The target is a branched-chain amino acid transport system permease protein from Actinomycetes, possibly just one domain of it. The binding site is formed by helical surfaces, one largely acidic and another with hydrophobic and basic side chains, together with a neighbouring loop.

Target sequence: MAANEDRLVDKQLQVYEDWSAKHRRMIRSLITDELIEEHCKRPLGQHSDDLERVLQYFRRQPQAGKYIGVMTRPWAEYRIGVLSGVRGQPAKILDDETFPTEEAVLHGIFLRRVRDLKGE

The binder is a nanobody, and its starting sequence is: QVQLQESGGGLVQAGGSLRLSCAASGRLFSIYAFGWFRQAPGKEREFVAAISFTGETTYDADSVKGRFAISRDNAKNTVYLQMNSLKPEDTAVYYCAAKLVSGGYRKPESYDYWGQGTQVTVSS

Folding the sequences together gives this model.
């Protein structure tokens, strides 16, 4: 009984992993230079269907390791932080790069997520 | 993808100035960050300067701080390196490089596209 259920669970996990890899490849295929330019010009607001699918995919990722924008000087400086996934722990600032606006840091984060997706 | 072509190198006396240009062909110049690197004979490729995709943030190596300035002109699809107060130790082949990812501007391995280089020779 337990061995049969373990094999069933293993099979379901393999199907999920196969679907996840297929889904990741599909999302990667949506990311063209034109899509990146769209996000550069309008990181906030209404987006094309393809860009929204990519952004929704990025939002679904686990909280541990997520990139977020951190206002490090009010209205003047933003930096990229990385979430630990532990409630109450502050985001860790990633490096010394600064961004002058929220929109700029959001695009910087998008580019990091694109690099990570392509490197998987 | 982007193709990069450097120009503006040459022979100059110490204390002089040069302006290097990096023309980017291909689409979407505005989405790239750019860097300048240099390599002298027998030495490893060295970071010189970088500029973010917004153009608002620039970086430079300590060895060129106050003497070199990187800039970009999105209308002309061109990146510049203004080099002032040149010294013989600035003699090298200068390379333009481009990347899409923010951060890691000082690391040559983080850049995806490279030009062929332009020679700068500073005589004493």
């Amino acid at each position: 009984m337990a061995a049969n259920e373990d094999r069933l669970v293993d099979k379901q996990l393999q199907v999920y992993e196969d679907w996840s890899a297929k889904h990741r490849r599909m999302i990667r295929s949506l990311i063209t230079d034109e899509l990146i330019e769209e996000h550069c010009k309008r990181p906030l607001g209404q987006h094309s269907d393809d860009l929204e699918r990519v952004l929704q995919y990025f939002r679904r990722q686990p909280q541990a390791g997520k990139y977020i924008g951190v206002m490090t000087r009010p209205w003047a400086e933003y930096r990229i932080g990385v979430l630990s996934g532990v409630r109450g722990q502050p985001a860790k600032i990633l490096d010394d790069e600064t961004f002058p606006t929220e929109e700029a840091v959001l695009h910087g984060i998008f580019l990091r997520r694109v690099r990570d997706l392509k490197g998987e | 993808q982007v193709q990069l072509q450097e120009s503006g190198g040459g022979l100059v006396q110490a204390g002089g100035s040069l302006r290097l240009s990096c023309a980017a062909s291909g689409r979407l110049f505005s989405i790239y960050a750019f860097g300048w690197f240099r390599q002298a004979p027998g030495k490893e490729r060295e970071f010189v300067a970088a500029i973010s995709f917004t153009g608002e943030t620039t970086y430079d190596a300590d060895s060129v701080k106050g003497r070199f300035a990187i800039s970009r002109d999105n209308a002309k699809n061109t990146v510049y390196l203004q080099m002032n107060s040149l010294k013989p130790e600035d003699t090298a082949v200068y390379y333009c490089a481009a990347k899409l990812v923010s951060g890691g501007y000082r690391k040559p391995e983080s850049y995806d596209y490279w030009g062929q280089g332009t020679q700068v020779t500073v005589s004493s």

Residues are numbered sequentially along each chain, not by an antibody scheme. All structures and binding effects described here are computed, and none has been measured.

At the start, the binder's CDR1 lies against target Asp33, Glu34, Ile36 and Glu37. CDR2 reaches from target Cys40 and His107 to the loop at Thr98 and Pro100, while CDR3 meets target Glu97, Arg112 and Arg115. Each step makes substitutions in the incumbent, the best design so far, and is judged against it.

The first step pairs Tyr32Asn in CDR1 with Tyr105His in CDR3, and predicted binding is reduced. Tyr32 only grazes target Asp33, whereas Tyr105 packs against target Glu97 and hydrogen-bonds to it. The shorter histidine may not reproduce that bond, but the variant cannot be placed reliably on the target, and neither substitution can be blamed alone.

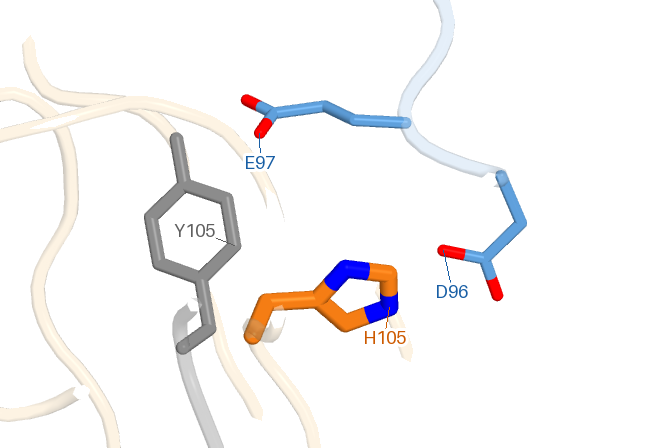
Tyr105His beside target Asp96 and Glu97, with the old side chain gray, the new one orange and target residues blue. Only one of the repeated predictions is pictured each time, with dashes for its possible hydrogen bonds; the text follows the consensus of the predictions, so the two can differ.

Next comes Ser110Glu in CDR3, which improves predicted binding. The serine has no consistent contact with the target, while the glutamate just reaches target Arg115. So light a touch explains little, though a negative charge near an arginine is plausibly favorable. Glu110 is carried forward.

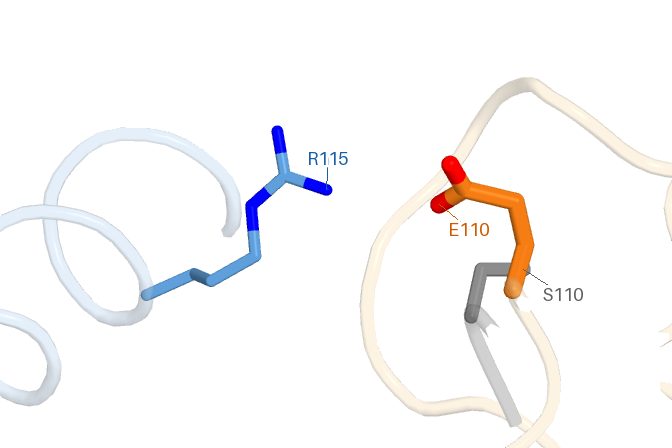
Ser110Glu with target Arg115.

With Gly103Lys, also in CDR3, predicted binding is greatly reduced. The glycine hydrogen-bonds through its backbone to target Glu97, and the lysine variant has no dependable bound arrangement. Glycine fits tight spaces and adopts backbone angles that other residues resist, and either property could matter here.

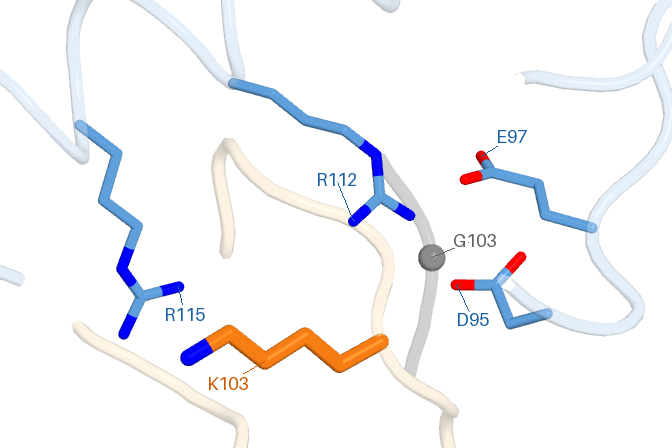
Gly103Lys among target Asp95, Glu97, Arg112 and Arg115.

Thr57Ile in CDR2 and Gly103Ser together bring a large reduction in predicted binding. In the incumbent, Thr57 brushes target Thr98 and Pro100, and Gly103 makes its backbone bond to Glu97. The variant's position is uncertain. Even a small side chain may be too much at 103, but losing the threonine hydroxyl could also contribute.

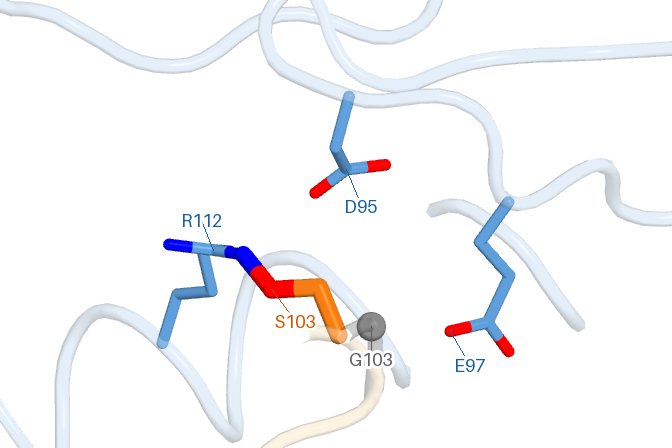
Gly103Ser near target Asp95, Glu97 and Arg112.

The following step combines Arg27Asn in CDR1 with Ser102Arg in CDR3, and predicted binding is sharply reduced. Arg27 forms a salt bridge with target Glu34, which neutral asparagine cannot do. Ser102 hydrogen-bonds to target Glu97, packs on Phe99 and bonds through its backbone to Arg112, a setting that may be too snug for arginine. No reliable complex emerges, and the two effects cannot be separated.

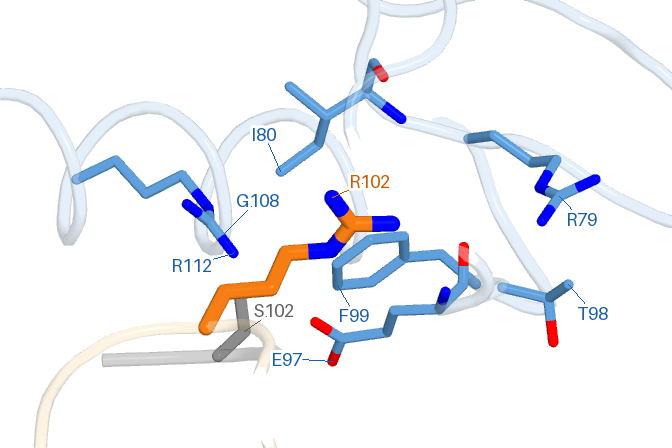
Ser102Arg, laid onto the earlier design's pose, among target residues including Glu97, Phe99 and Arg112.

Ser102Asn alone also leaves predicted binding greatly reduced. Asparagine is polar and only modestly larger, yet the serine's contacts with target Glu97, Phe99 and Arg112 give way to an uncertain placement. This suggests that the position needs serine's small size and hydroxyl geometry, not just the ability to hydrogen-bond.

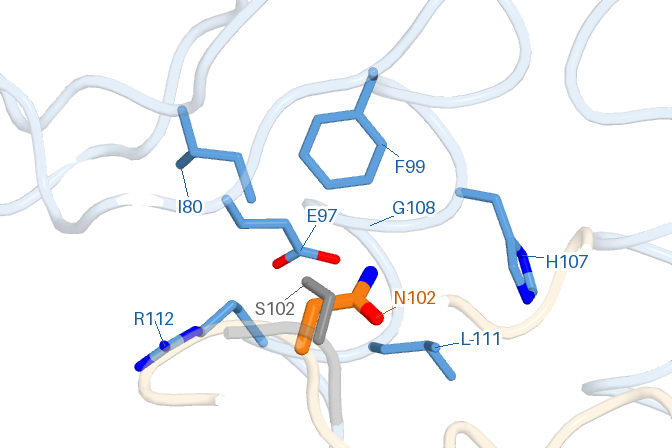
Ser102Asn surrounded by target residues including Glu97, Phe99, Leu111 and Arg112.

When Ser102Arg is joined by Gly103Gln, predicted binding is again much reduced. Both original residues bond to target Glu97, and both replacements are far longer. Crowding is a reasonable inference, although no trustworthy structure shows it or says which substitution matters more.

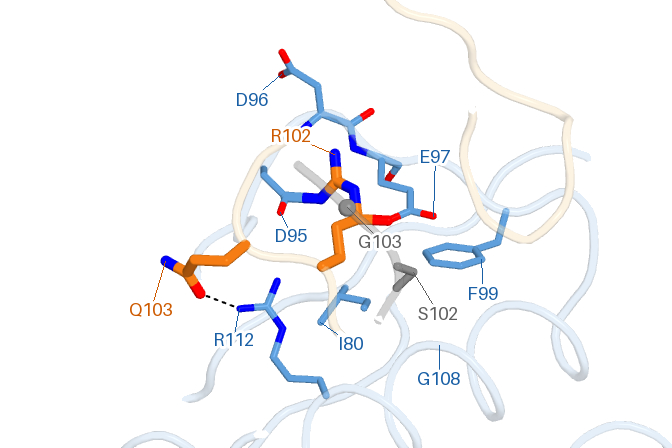
Ser102Arg and Gly103Gln near target residues including Glu97, Phe99 and Arg112.

Ile31Leu in CDR1 plus Thr54Ser in CDR2 reduces predicted binding. Ile31 packs on target Ile36 and Glu37, while Thr54 only skims target Ala104. Both substitutions are conservative, but each removes a branch next to the backbone, which can alter packing and loop shape. The variant is not confidently placed, so the cause stays open.

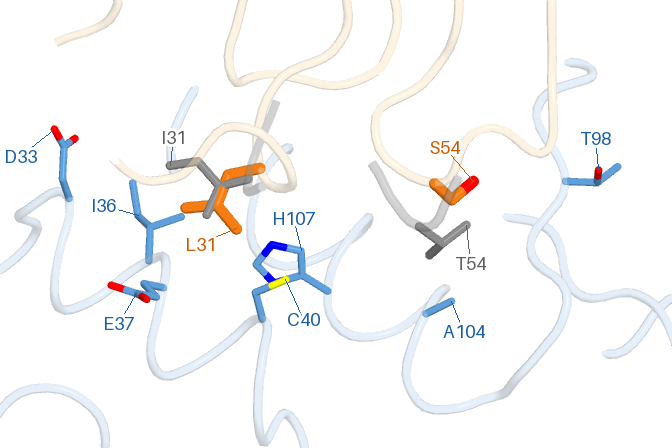
Ile31Leu and Thr54Ser with target residues including Ile36, Glu37 and Ala104.

For Gly103Arg, the reduction in predicted binding is large. Arginine might seem a good partner for target Glu97, but the glycine's backbone bond to that residue is replaced by no credible arrangement. All the variants at 103 fit the idea that this spot leaves little room or backbone freedom for a side chain.

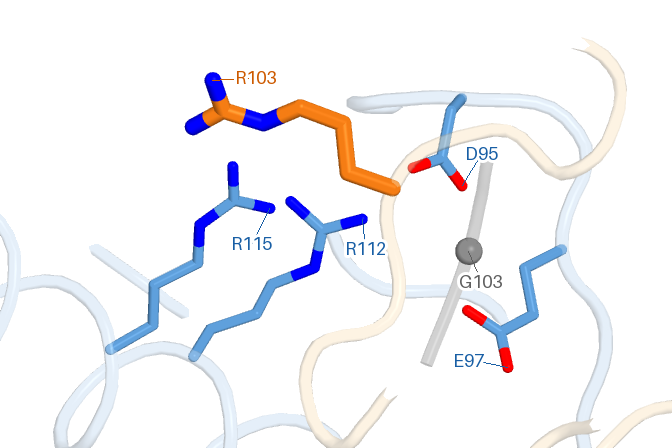
Gly103Arg beside target Asp95, Glu97, Arg112 and Arg115.

The next step makes Leu28Ile in CDR1 and Phe53Asn in CDR2, and predicted binding is improved. Leu28 packs on target Asp33 and Glu37, whereas Ile28 packs on Asp33 and Glu34 and adds a backbone hydrogen bond to Asp33. Nearby in the binder, Arg27 moves its salt bridge from Glu34 to Asp33, Ser30 gains a hydrogen bond to Glu37, and Ile31 now also packs on Asp33.

At 53, the phenylalanine's packing on target Cys40, Ala104 and His107 dwindles to faint contact with Cys40 and His107. A better-seated CDR1 may outweigh that loss, but neither substitution is tested alone. Both pass into the new incumbent.

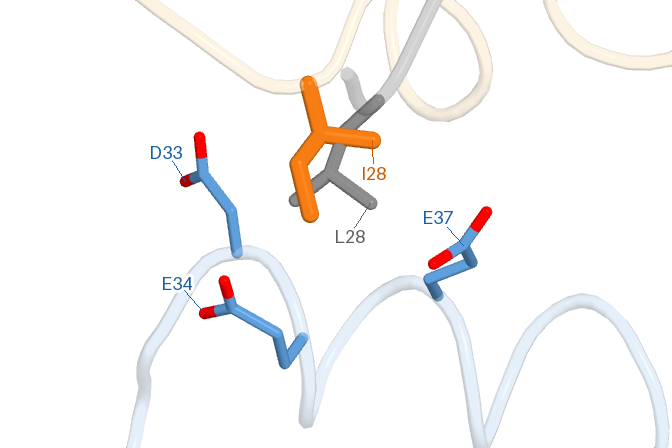
Leu28Ile against target Asp33, Glu34 and Glu37.

Ile31Leu, now on its own, reduces predicted binding. Leucine packs on the same target residues as isoleucine, Asp33, Ile36 and Glu37, and binder Val101 gains contact with target Leu111. However, the Arg27 salt bridge to Asp33 disappears, as do the hydrogen bonds from Ser30 to Glu37 and from the binder's Gly104 backbone to target Asp95. Isoleucine's shape seems to help hold the surrounding contacts in register.

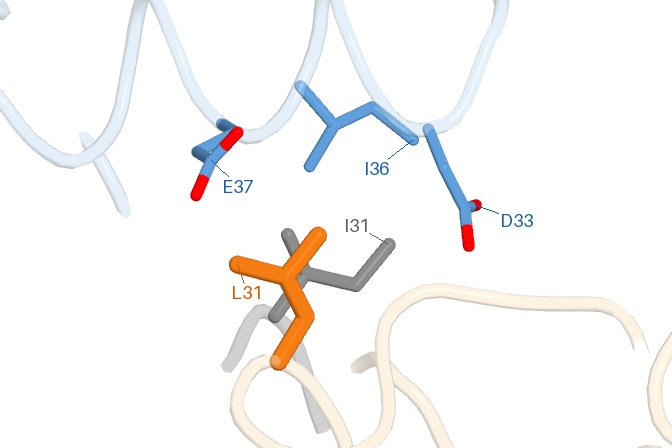
Ile31Leu against target Asp33, Ile36 and Glu37.

Ile31Met follows, with greatly reduced predicted binding. Where isoleucine rests on target Asp33, Ile36 and Glu37, the longer, more flexible methionine yields no settled complex. Since leucine and methionine are both hydrophobic, the preference here is probably for isoleucine's compact branching.

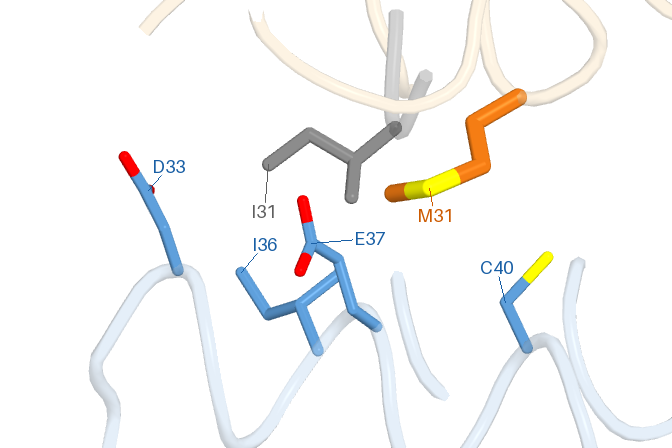
Ile31Met near target Asp33, Ile36, Glu37 and Cys40.

Under Ile28Pro, predicted binding is strongly reduced. Proline still packs on target Asp33 but loses the contact with Glu34 and the backbone bond to Asp33, consistent with its lack of an amide hydrogen. Distant contacts go too: binder Tyr59 and Gly104 lose hydrogen bonds to target Thr98 and Asp95, and binder Arg106 loses its salt bridge to Asp96. Constraining CDR1 may disturb how the whole nanobody sits.

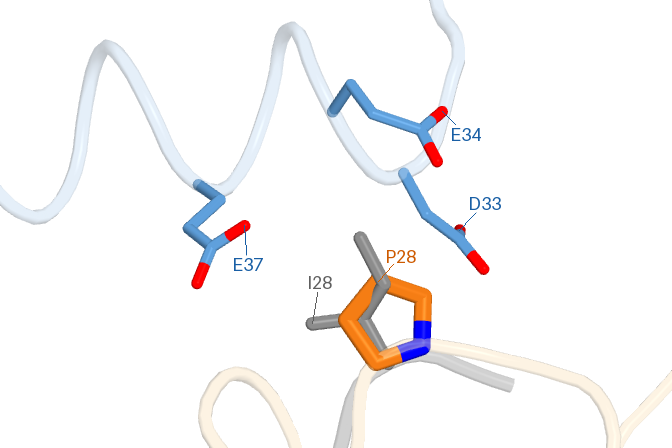
Ile28Pro beside target Asp33, Glu34 and Glu37.

With Asn53Trp, predicted binding is greatly improved. Asparagine hardly reaches target Cys40 and His107, while tryptophan packs on both and on Ala104 and Leu111. Its broad ring system likely covers this mostly nonpolar patch well. The nanobody also shifts: Ile28 trades its packing on Asp33 and Glu34 for Glu37, Ile31 reaches Cys40, and Tyr32 hydrogen-bonds to Asp33. Arg27 loses its salt bridge, which is evidently dispensable in this arrangement. Trp53 joins the incumbent.

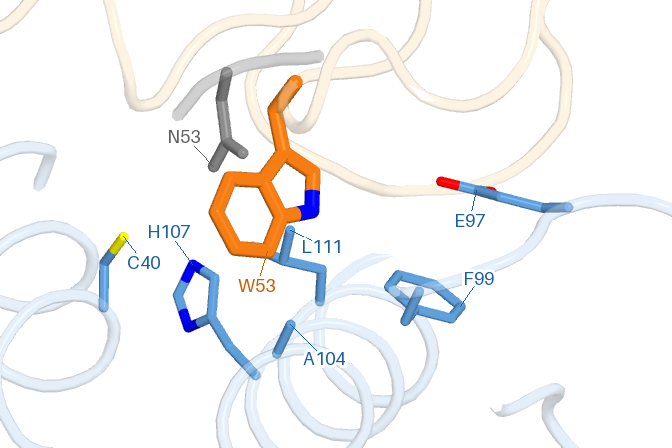
Asn53Trp among target Cys40, Glu97, Phe99, Ala104, His107 and Leu111.

Trp53Gly combined with Tyr113Gly in CDR3 gives a large reduction in predicted binding. Neither glycine keeps a stable contact, so the packing on target Cys40, Ala104, His107 and Leu111 is lost along with the hydrogen bond from Tyr113 to target Asp33. The binder shifts and picks up some packing through Ile28, Ile31 and Val101, but Tyr32 loses its bond to Asp33, and Thr54 and Thr57 lose their packing on the target loop. Each glycine's share of the loss is unknown.

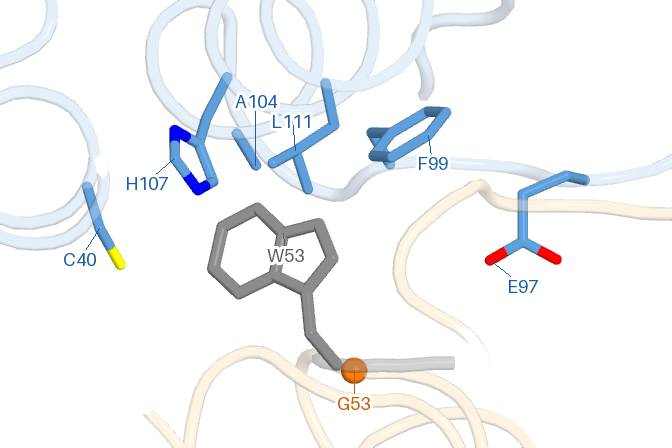
Trp53Gly among target Cys40, Glu97, Phe99, Ala104, His107 and Leu111.

The best design overall is the incumbent produced by Asn53Trp. It differs from the start by Leu28Ile, Phe53Trp and Ser110Glu, and its predicted binding is greatly improved, with a moderately confident modelled interface.

Final sequence: QVQLQESGGGLVQAGGSLRLSCAASGRIFSIYAFGWFRQAPGKEREFVAAISWTGETTYDADSVKGRFAISRDNAKNTVYLQMNSLKPEDTAVYYCAAKLVSGGYRKPEEYDYWGQGTQVTVSS

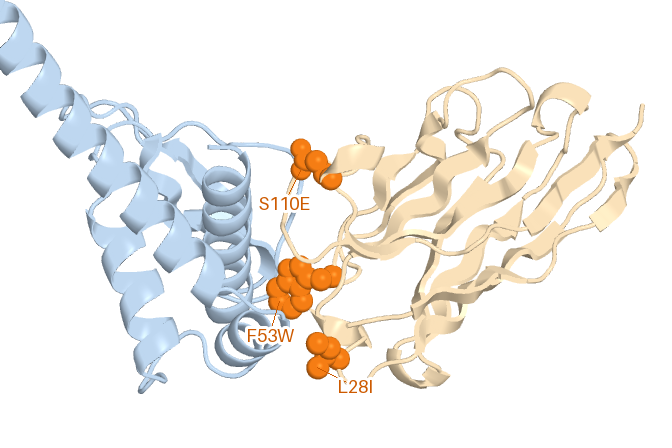
The whole final complex, with the target pale blue, the binder pale orange and side chains that differ from the start as orange spheres.

For this target, the predictions favor a large aromatic side chain at binder position 53, with tryptophan covering target Cys40, Ala104, His107 and Leu111. Along the acidic helix, they favor isoleucine at 31 and support it at 28, where its benefit is not isolated. Binder Tyr32 and Tyr113 hydrogen-bond to target Asp33, and Tyr105 and Thr57 hold the loop at Glu97 and Thr98, though none of these is tested singly.

On the basic helix, the predictions favor an acidic partner: in the final model, binder Glu110 forms a salt bridge with target Arg115, as binder Asp112 does with target Lys118. Binder Lys99 and Lys107 lie close to Arg115 with the same charge, a possible liability that remains untested. The predictions also favor keeping Ser102 and Gly103 small, and they argue against larger residues there, proline at 28, and leucine or methionine at 31.